Interviewer: The target is a PqqD family protein from Bacillus: MLRILLNKDLLVYEENNEMILINMVKNKFYALDYMGTVIWKEIVREKNVKKIIEYICNEFNAEYQEVEDDILNFIFELKKAGVIKIA

The starting nanobody, numbered sequentially rather than by an antibody scheme, is: EVQLVESGGGVVQPGGSLRLSCAASGFILRLFNLYWYRQAAGIERELIASIDADGSTDYVDSVKGRFTISRDNSENTMYLQMNSLRAEDTGLYYCAKAKLPWSEIGENERSQVYWGQGTLVTVSS

Co-folded model of the target and the binder:
Amino acid sequence: MLRILLNKDLLVYEENNEMILINMVKNKFYALDYMGTVIWKEIVREKNVKKIIEYICNEFNAEYQEVEDDILNFIFELKKAGVIKIA
Amino acid sequence: EVQLVESGGGVVQPGGSLRLSCAASGFILRLFNLYWYRQAAGIERELIASIDADGSTDYVDSVKGRFTISRDNSENTMYLQMNSLRAEDTGLYYCAKAKLPWSEIGENERSQVYWGQGTLVTVSS
Repeated sequence: MLRILLNKDLLVYEENNEMILINMVKNKFYALDYMGTVIWKEIVREKNVKKIIEYICNEFNAEYQEVEDDILNFIFELKKAGVIKIA
Repeated sequence: EVQLVESGGGVVQPGGSLRLSCAASGFILRLFNLYWYRQAAGIERELIASIDADGSTDYVDSVKGRFTISRDNSENTMYLQMNSLRAEDTGLYYCAKAKLPWSEIGENERSQVYWGQGTLVTVSS
């Protein structure tokens, strides 16, 4: 079971429905698009990877297999950027 | 694997119209930001139109009112309707897809998208 932990050096900035994730240690800034914001807000609410994918499938009326790789890839890139950890 | 295949380019006279298509595979088109870029000879590719996952569109001033970006999610295809074409619209037209649902601020935007192969539009009298 994959679970997500938010990195303690993460800063989240939100303005006018735009969200920027900031890795304070590396001084790196990431602007989320619409879908990235939807996925990120669910990550904050629900730390279980499978349940996050299920939520997105339900919200966008998509099959699990259709979106799984894209969401897993985004989560992996969040980890590489030091925004999250995976336990 | 992400693939973007443009089609619909050709030779037209000034004032004419063309409709470009971008057939997408390897991802669900409705979940990603999508773009049209164009490249005139000797110039870097320039962003001309975008459509995001919520359907919002944006255009550079030089094409606003003449070009319309759209998509058909059931066909997994994006379109660019180009009307009132001018000689300066001549160039290679590329569709592009954001690699991730985010972008790193301060990094080259062109490195953060996947590209199609381009389709040539020539506007000549």

All structures and binding outcomes here are computational predictions, not measurements.

Do the binder replacements L100D, W102Y and S103Y leave binding intact?

Designer: No, predicted binding is badly impaired. In CDR3, Asp100 puts a negative charge beside target Glu77, while Tyr102 loses tryptophan's contacts with target Leu21, Phe74 and Val83. Tyr103 keeps the backbone hydrogen bond to target Ala31. Repulsion and lost packing may both contribute.

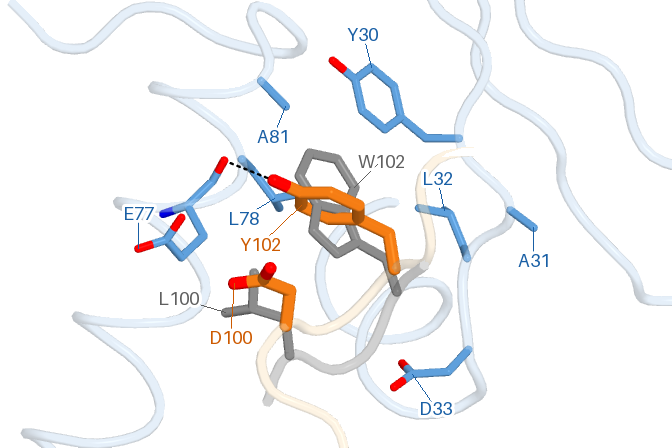
W102Y and L100D, with old side chains gray, new ones orange, and target residues including Tyr30 and Glu77 blue. Each close-up shows one of several predicted models, with close polar atoms joined by dashes; a bond that most other predictions lack is treated as absent in the text.

Interviewer: How do I28L, L100I and W102I alter the interaction?

Designer: The modelled interaction is greatly diminished. Leu28 in CDR1 still meets target Glu66, and Ile100 still meets target Glu77. Ile102, however, no longer reaches target Leu21, Glu77, Leu78, Ala81 or Val83, probably leaving that largely hydrophobic pocket underfilled.

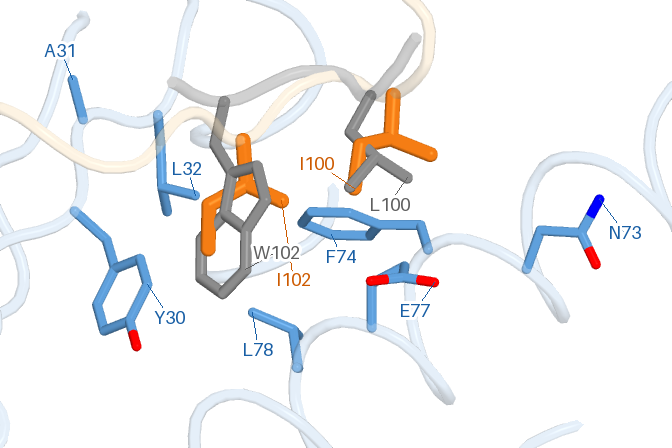
W102I and L100I near target Tyr30, Phe74 and Glu77.

Interviewer: Do L31D and I105L tighten or loosen the modelled complex?

Designer: They loosen it sharply, and no reliable arrangement emerges. The parent's Leu31 rests against target Met35, Phe60 and Val67, a greasy patch where aspartate is probably unwelcome.

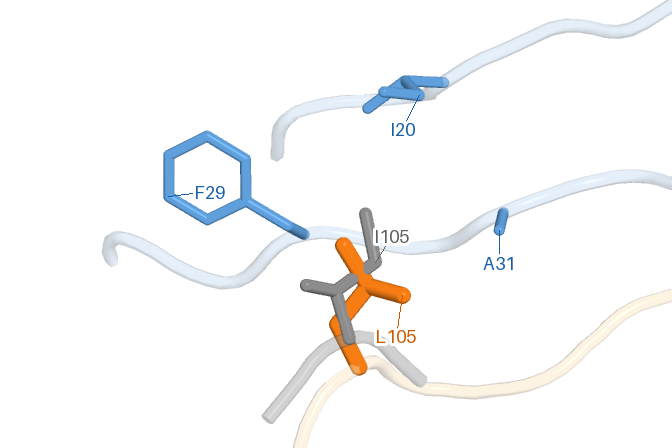
I105L beside target Ile20, Phe29 and Ala31.

Interviewer: If the parent acquires D54A and P101A, which way does binding move?

Designer: Far downward, the prediction suggests. In the parent, CDR2's Asp54 touches target Tyr34, and Pro101 fits against target Met35, Gly36 and Phe74. Alanines offer less surface and proline's rigidity is gone, but the new structure is too uncertain to confirm a cause.

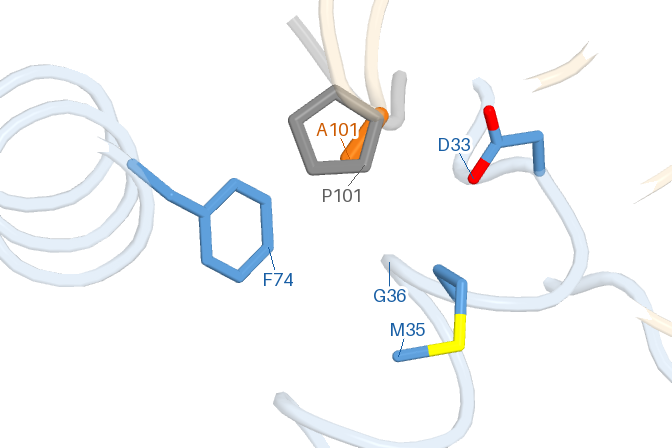
P101A near target Asp33, Met35 and Phe74.

Interviewer: Do F27L, L31D and I105L raise, lower or preserve binding?

Designer: They lower predicted binding steeply, with no dependable structure. Binder Phe27 only grazes target Asp70, so suspicion falls on the repeated pair. I cannot separate the charge at 31 from reshaping Ile105, which sits against target Ile20, Phe29 and Ala31.

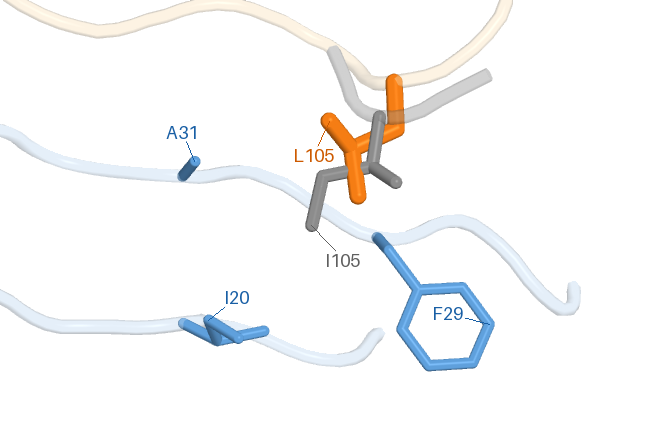
I105L with target Ile20, Phe29 and Ala31.

Interviewer: Does binding survive I28V, N33H and E104M intact?

Designer: No, it is predicted to weaken. Val28 and His33 keep their partners, but Met104 gives up the salt bridge to target Lys28. Binder Asp52 also ends up near target Glu18 and Asp33, so poorer electrostatics is a plausible cause.

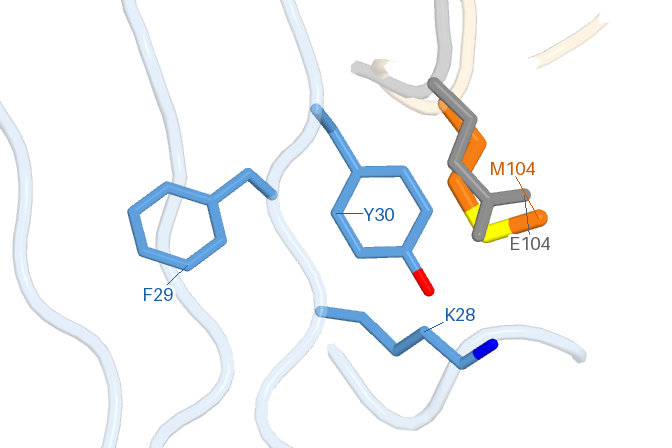
E104M beside target Lys28 and Tyr30.

Interviewer: What do L100W, P101L and E104G do to the interaction?

Designer: They greatly diminish it in the model, leaving the binder's placement unresolved. Glycine cannot form the salt bridge to target Lys28 and may slacken CDR3, though the bulkier residues could also matter.

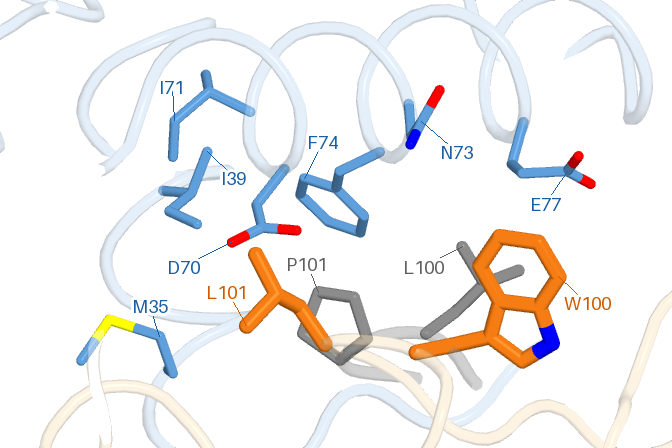
P101L and L100W near target Met35, Phe74 and Glu77.

Interviewer: Is the modelled complex tighter or looser with R30F and S103W?

Designer: Looser. Phe30 trades arginine's hydrogen bond to the target Phe60 backbone for hydrophobic packing, and Trp103 leans on target Ala31. Meanwhile binder Leu31 loses target Phe60, and Trp102 loses target Leu21 and Val83. The new packing may come at the expense of the old.

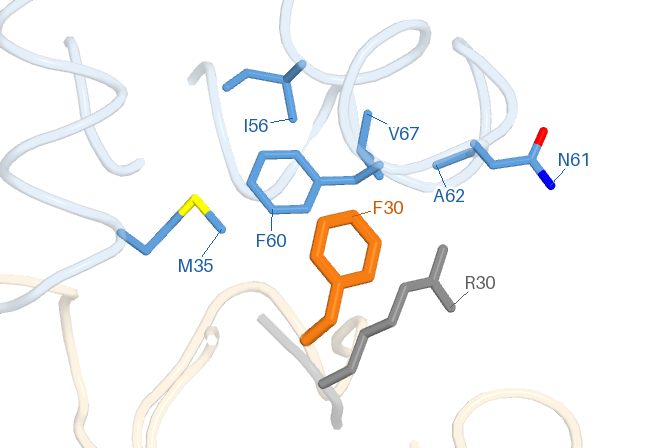
R30F near target Met35, Phe60 and Val67.

Interviewer: Where would binding go with R30S, W102L and S111D?

Designer: Far downward, by prediction. Ser30 loses the bond to the target backbone, and Leu102 fills less of the pocket, missing target Leu21, Glu77, Ala81 and Val83. Both are likely costs, whereas binder position 111 has no lasting target contact before or after.

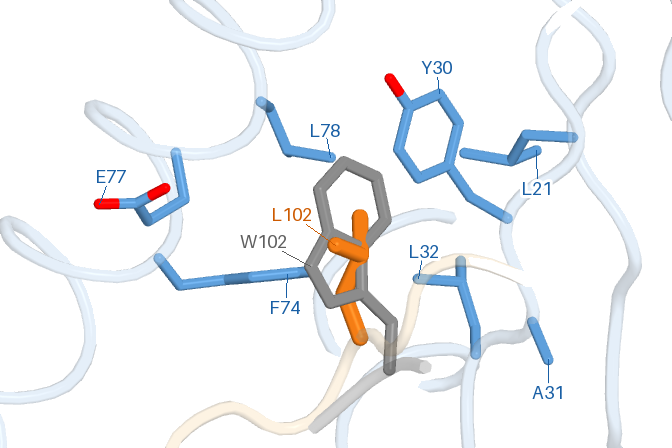
W102L among target Tyr30, Leu32, Phe74 and Leu78.

Interviewer: Is binding raised, lowered or preserved by R30S and I105P?

Designer: Predicted binding is much lower, with no trustworthy arrangement. The parent's Ile105 pairs backbone to backbone with target Phe29, on a strand. Proline lacks an amide hydrogen and may disrupt that pairing, on top of losing binder Arg30.

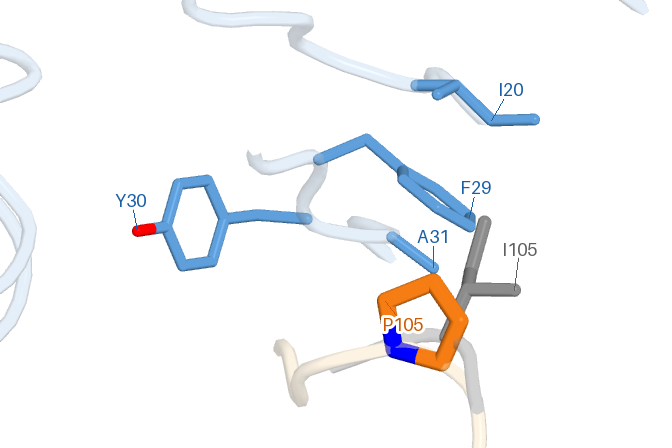
I105P beside target Ile20 and Phe29.

Interviewer: Do L31V, N33R and D54E leave binding intact?

Designer: No, the model shows a large loss. Arg33 exchanges contact with target Asp33 for a salt bridge to target Glu18, and Glu54 stays on target Tyr34. The shorter Val31 only brushes target Met35 and misses Phe60 and Val67, again suggesting that this patch needs filling.

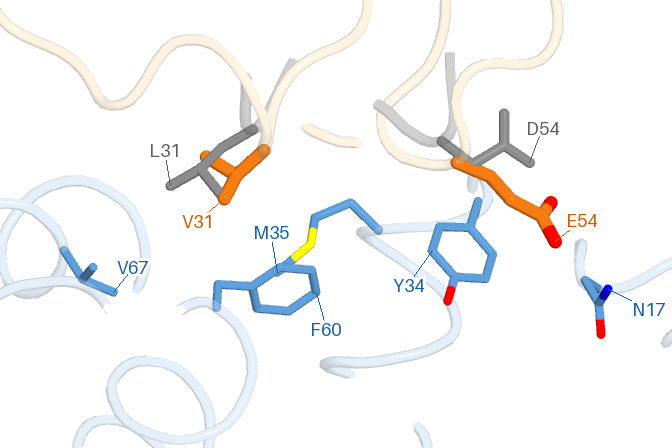
L31V and D54E with target Tyr34, Met35 and Phe60.

Interviewer: How do L100I and S103T change the interaction?

Designer: The computed interaction is diminished. Both residues keep their contacts, and only binder Trp102's touch on target Val83 disappears, so the contacts explain little. Branching close to the backbone might strain the loop.

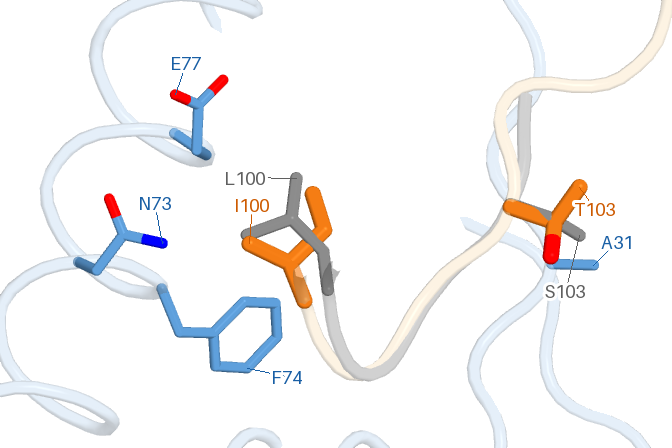
L100I and S103T near target Ala31 and Glu77.

Interviewer: Do I28L and S103R tighten or loosen the modelled complex?

Designer: They tighten it, and this design becomes the parent. Leu28 stays against target Glu66. Arg103 keeps the backbone bond to target Ala31 and adds packing there. Its charge may also suit this acid-rich surface, but no salt bridge appears, and neither replacement can take sole credit.

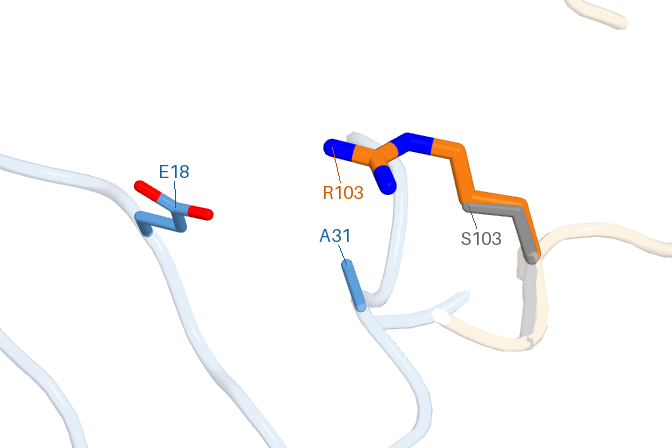
S103R with target Glu18 and Ala31.

Interviewer: If this parent acquires R30W, D54R and P101D, where does binding move?

Designer: Probably nowhere: the prediction is about level, so the parent stays. Arg54 gains a salt bridge to target Glu18, while Asp101 brings like charge near target Asp33. Trp30 swaps hydrogen bonds for packing that includes target Phe60 and Val67, which binder Leu31 loses. Gains and losses may cancel.

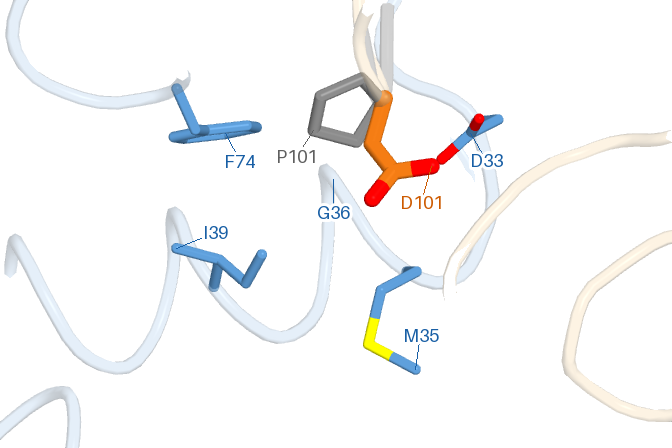
P101D beside target Asp33, Met35 and Phe74.

Interviewer: Do F32Y and R103M raise, lower or preserve binding?

Designer: They greatly lower predicted binding. Tyr32 adds a hydrogen bond to target Asp70, but Met103 loses the backbone bond to target Ala31 and scarcely meets the strand. Methionine could make that same bond, so I infer that the loop shifts.

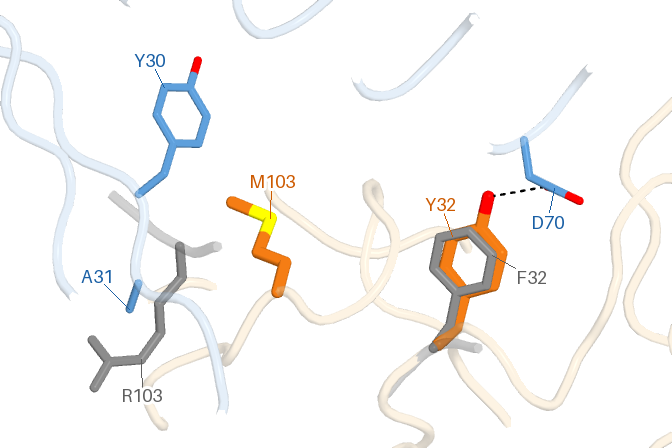
R103M and F32Y near target Tyr30, Ala31 and Asp70, with the old binder laid onto the new pose.

Interviewer: Do L100F, P101F and W102I leave binding intact?

Designer: Yes, and predicted binding improves, making this design the parent. Phe100 touches target Asn73 as well as Glu77. Phe101 retains proline's contacts, including the backbone bond to target Asp33, and adds packing against target Asp33, Ile39 and Asp70. Ile102 covers less than tryptophan, as it does in the earlier, much poorer design with W102I, so the neighbouring rings may compensate.

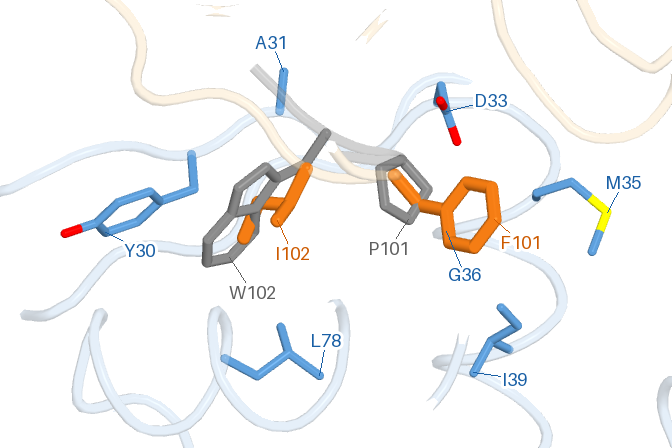
W102I and P101F among target Tyr30, Asp33, Met35 and Ile39.

Interviewer: Which design is best overall?

Designer: That one, which is predicted to bind far better than the start. It carries I28L, L100F, P101F, W102I and S103R: EVQLVESGGGVVQPGGSLRLSCAASGFLLRLFNLYWYRQAAGIERELIASIDADGSTDYVDSVKGRFTISRDNSENTMYLQMNSLRAEDTGLYYCAKAKFFIREIGENERSQVYWGQGTLVTVSS

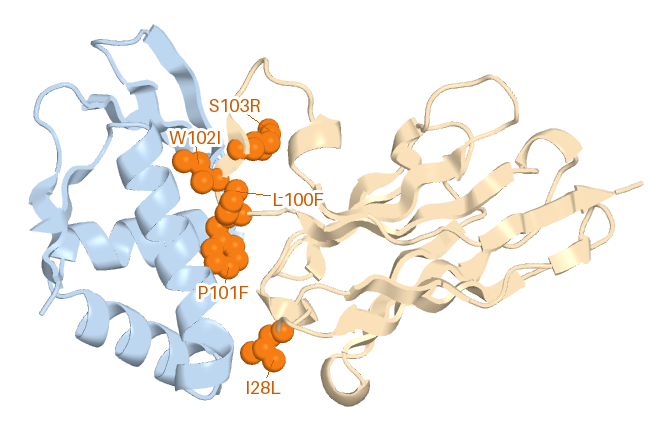
The final complex, with the target pale blue, the binder pale orange, and side chains differing from the start as orange spheres.

Interviewer: What does this target want from a binder?

Designer: The predictions favor a CDR3 whose backbone bonds to target Asp33, Ala31 and Phe29 through binder positions 101, 103 and 105. They favor hydrophobic bulk across binder positions 100 to 102, either tryptophan at 102 or isoleucine there with phenylalanines at 100 and 101. The best design follows these with Arg103, Glu104 pairing with target Lys28, and Ile105 lying on the strand.

In CDR1, they favor Leu31 on the hydrophobic patch and Arg30 bonding to the target backbone, with Leu28 and Phe32 against the helix.

Most replacements come in groups, so the warnings are tentative. The predictions argue against a charged or shorter residue at binder position 31, acid at 100, proline at 105, losing the salt bridge at 104, and shrinking 102 without adding bulk beside it.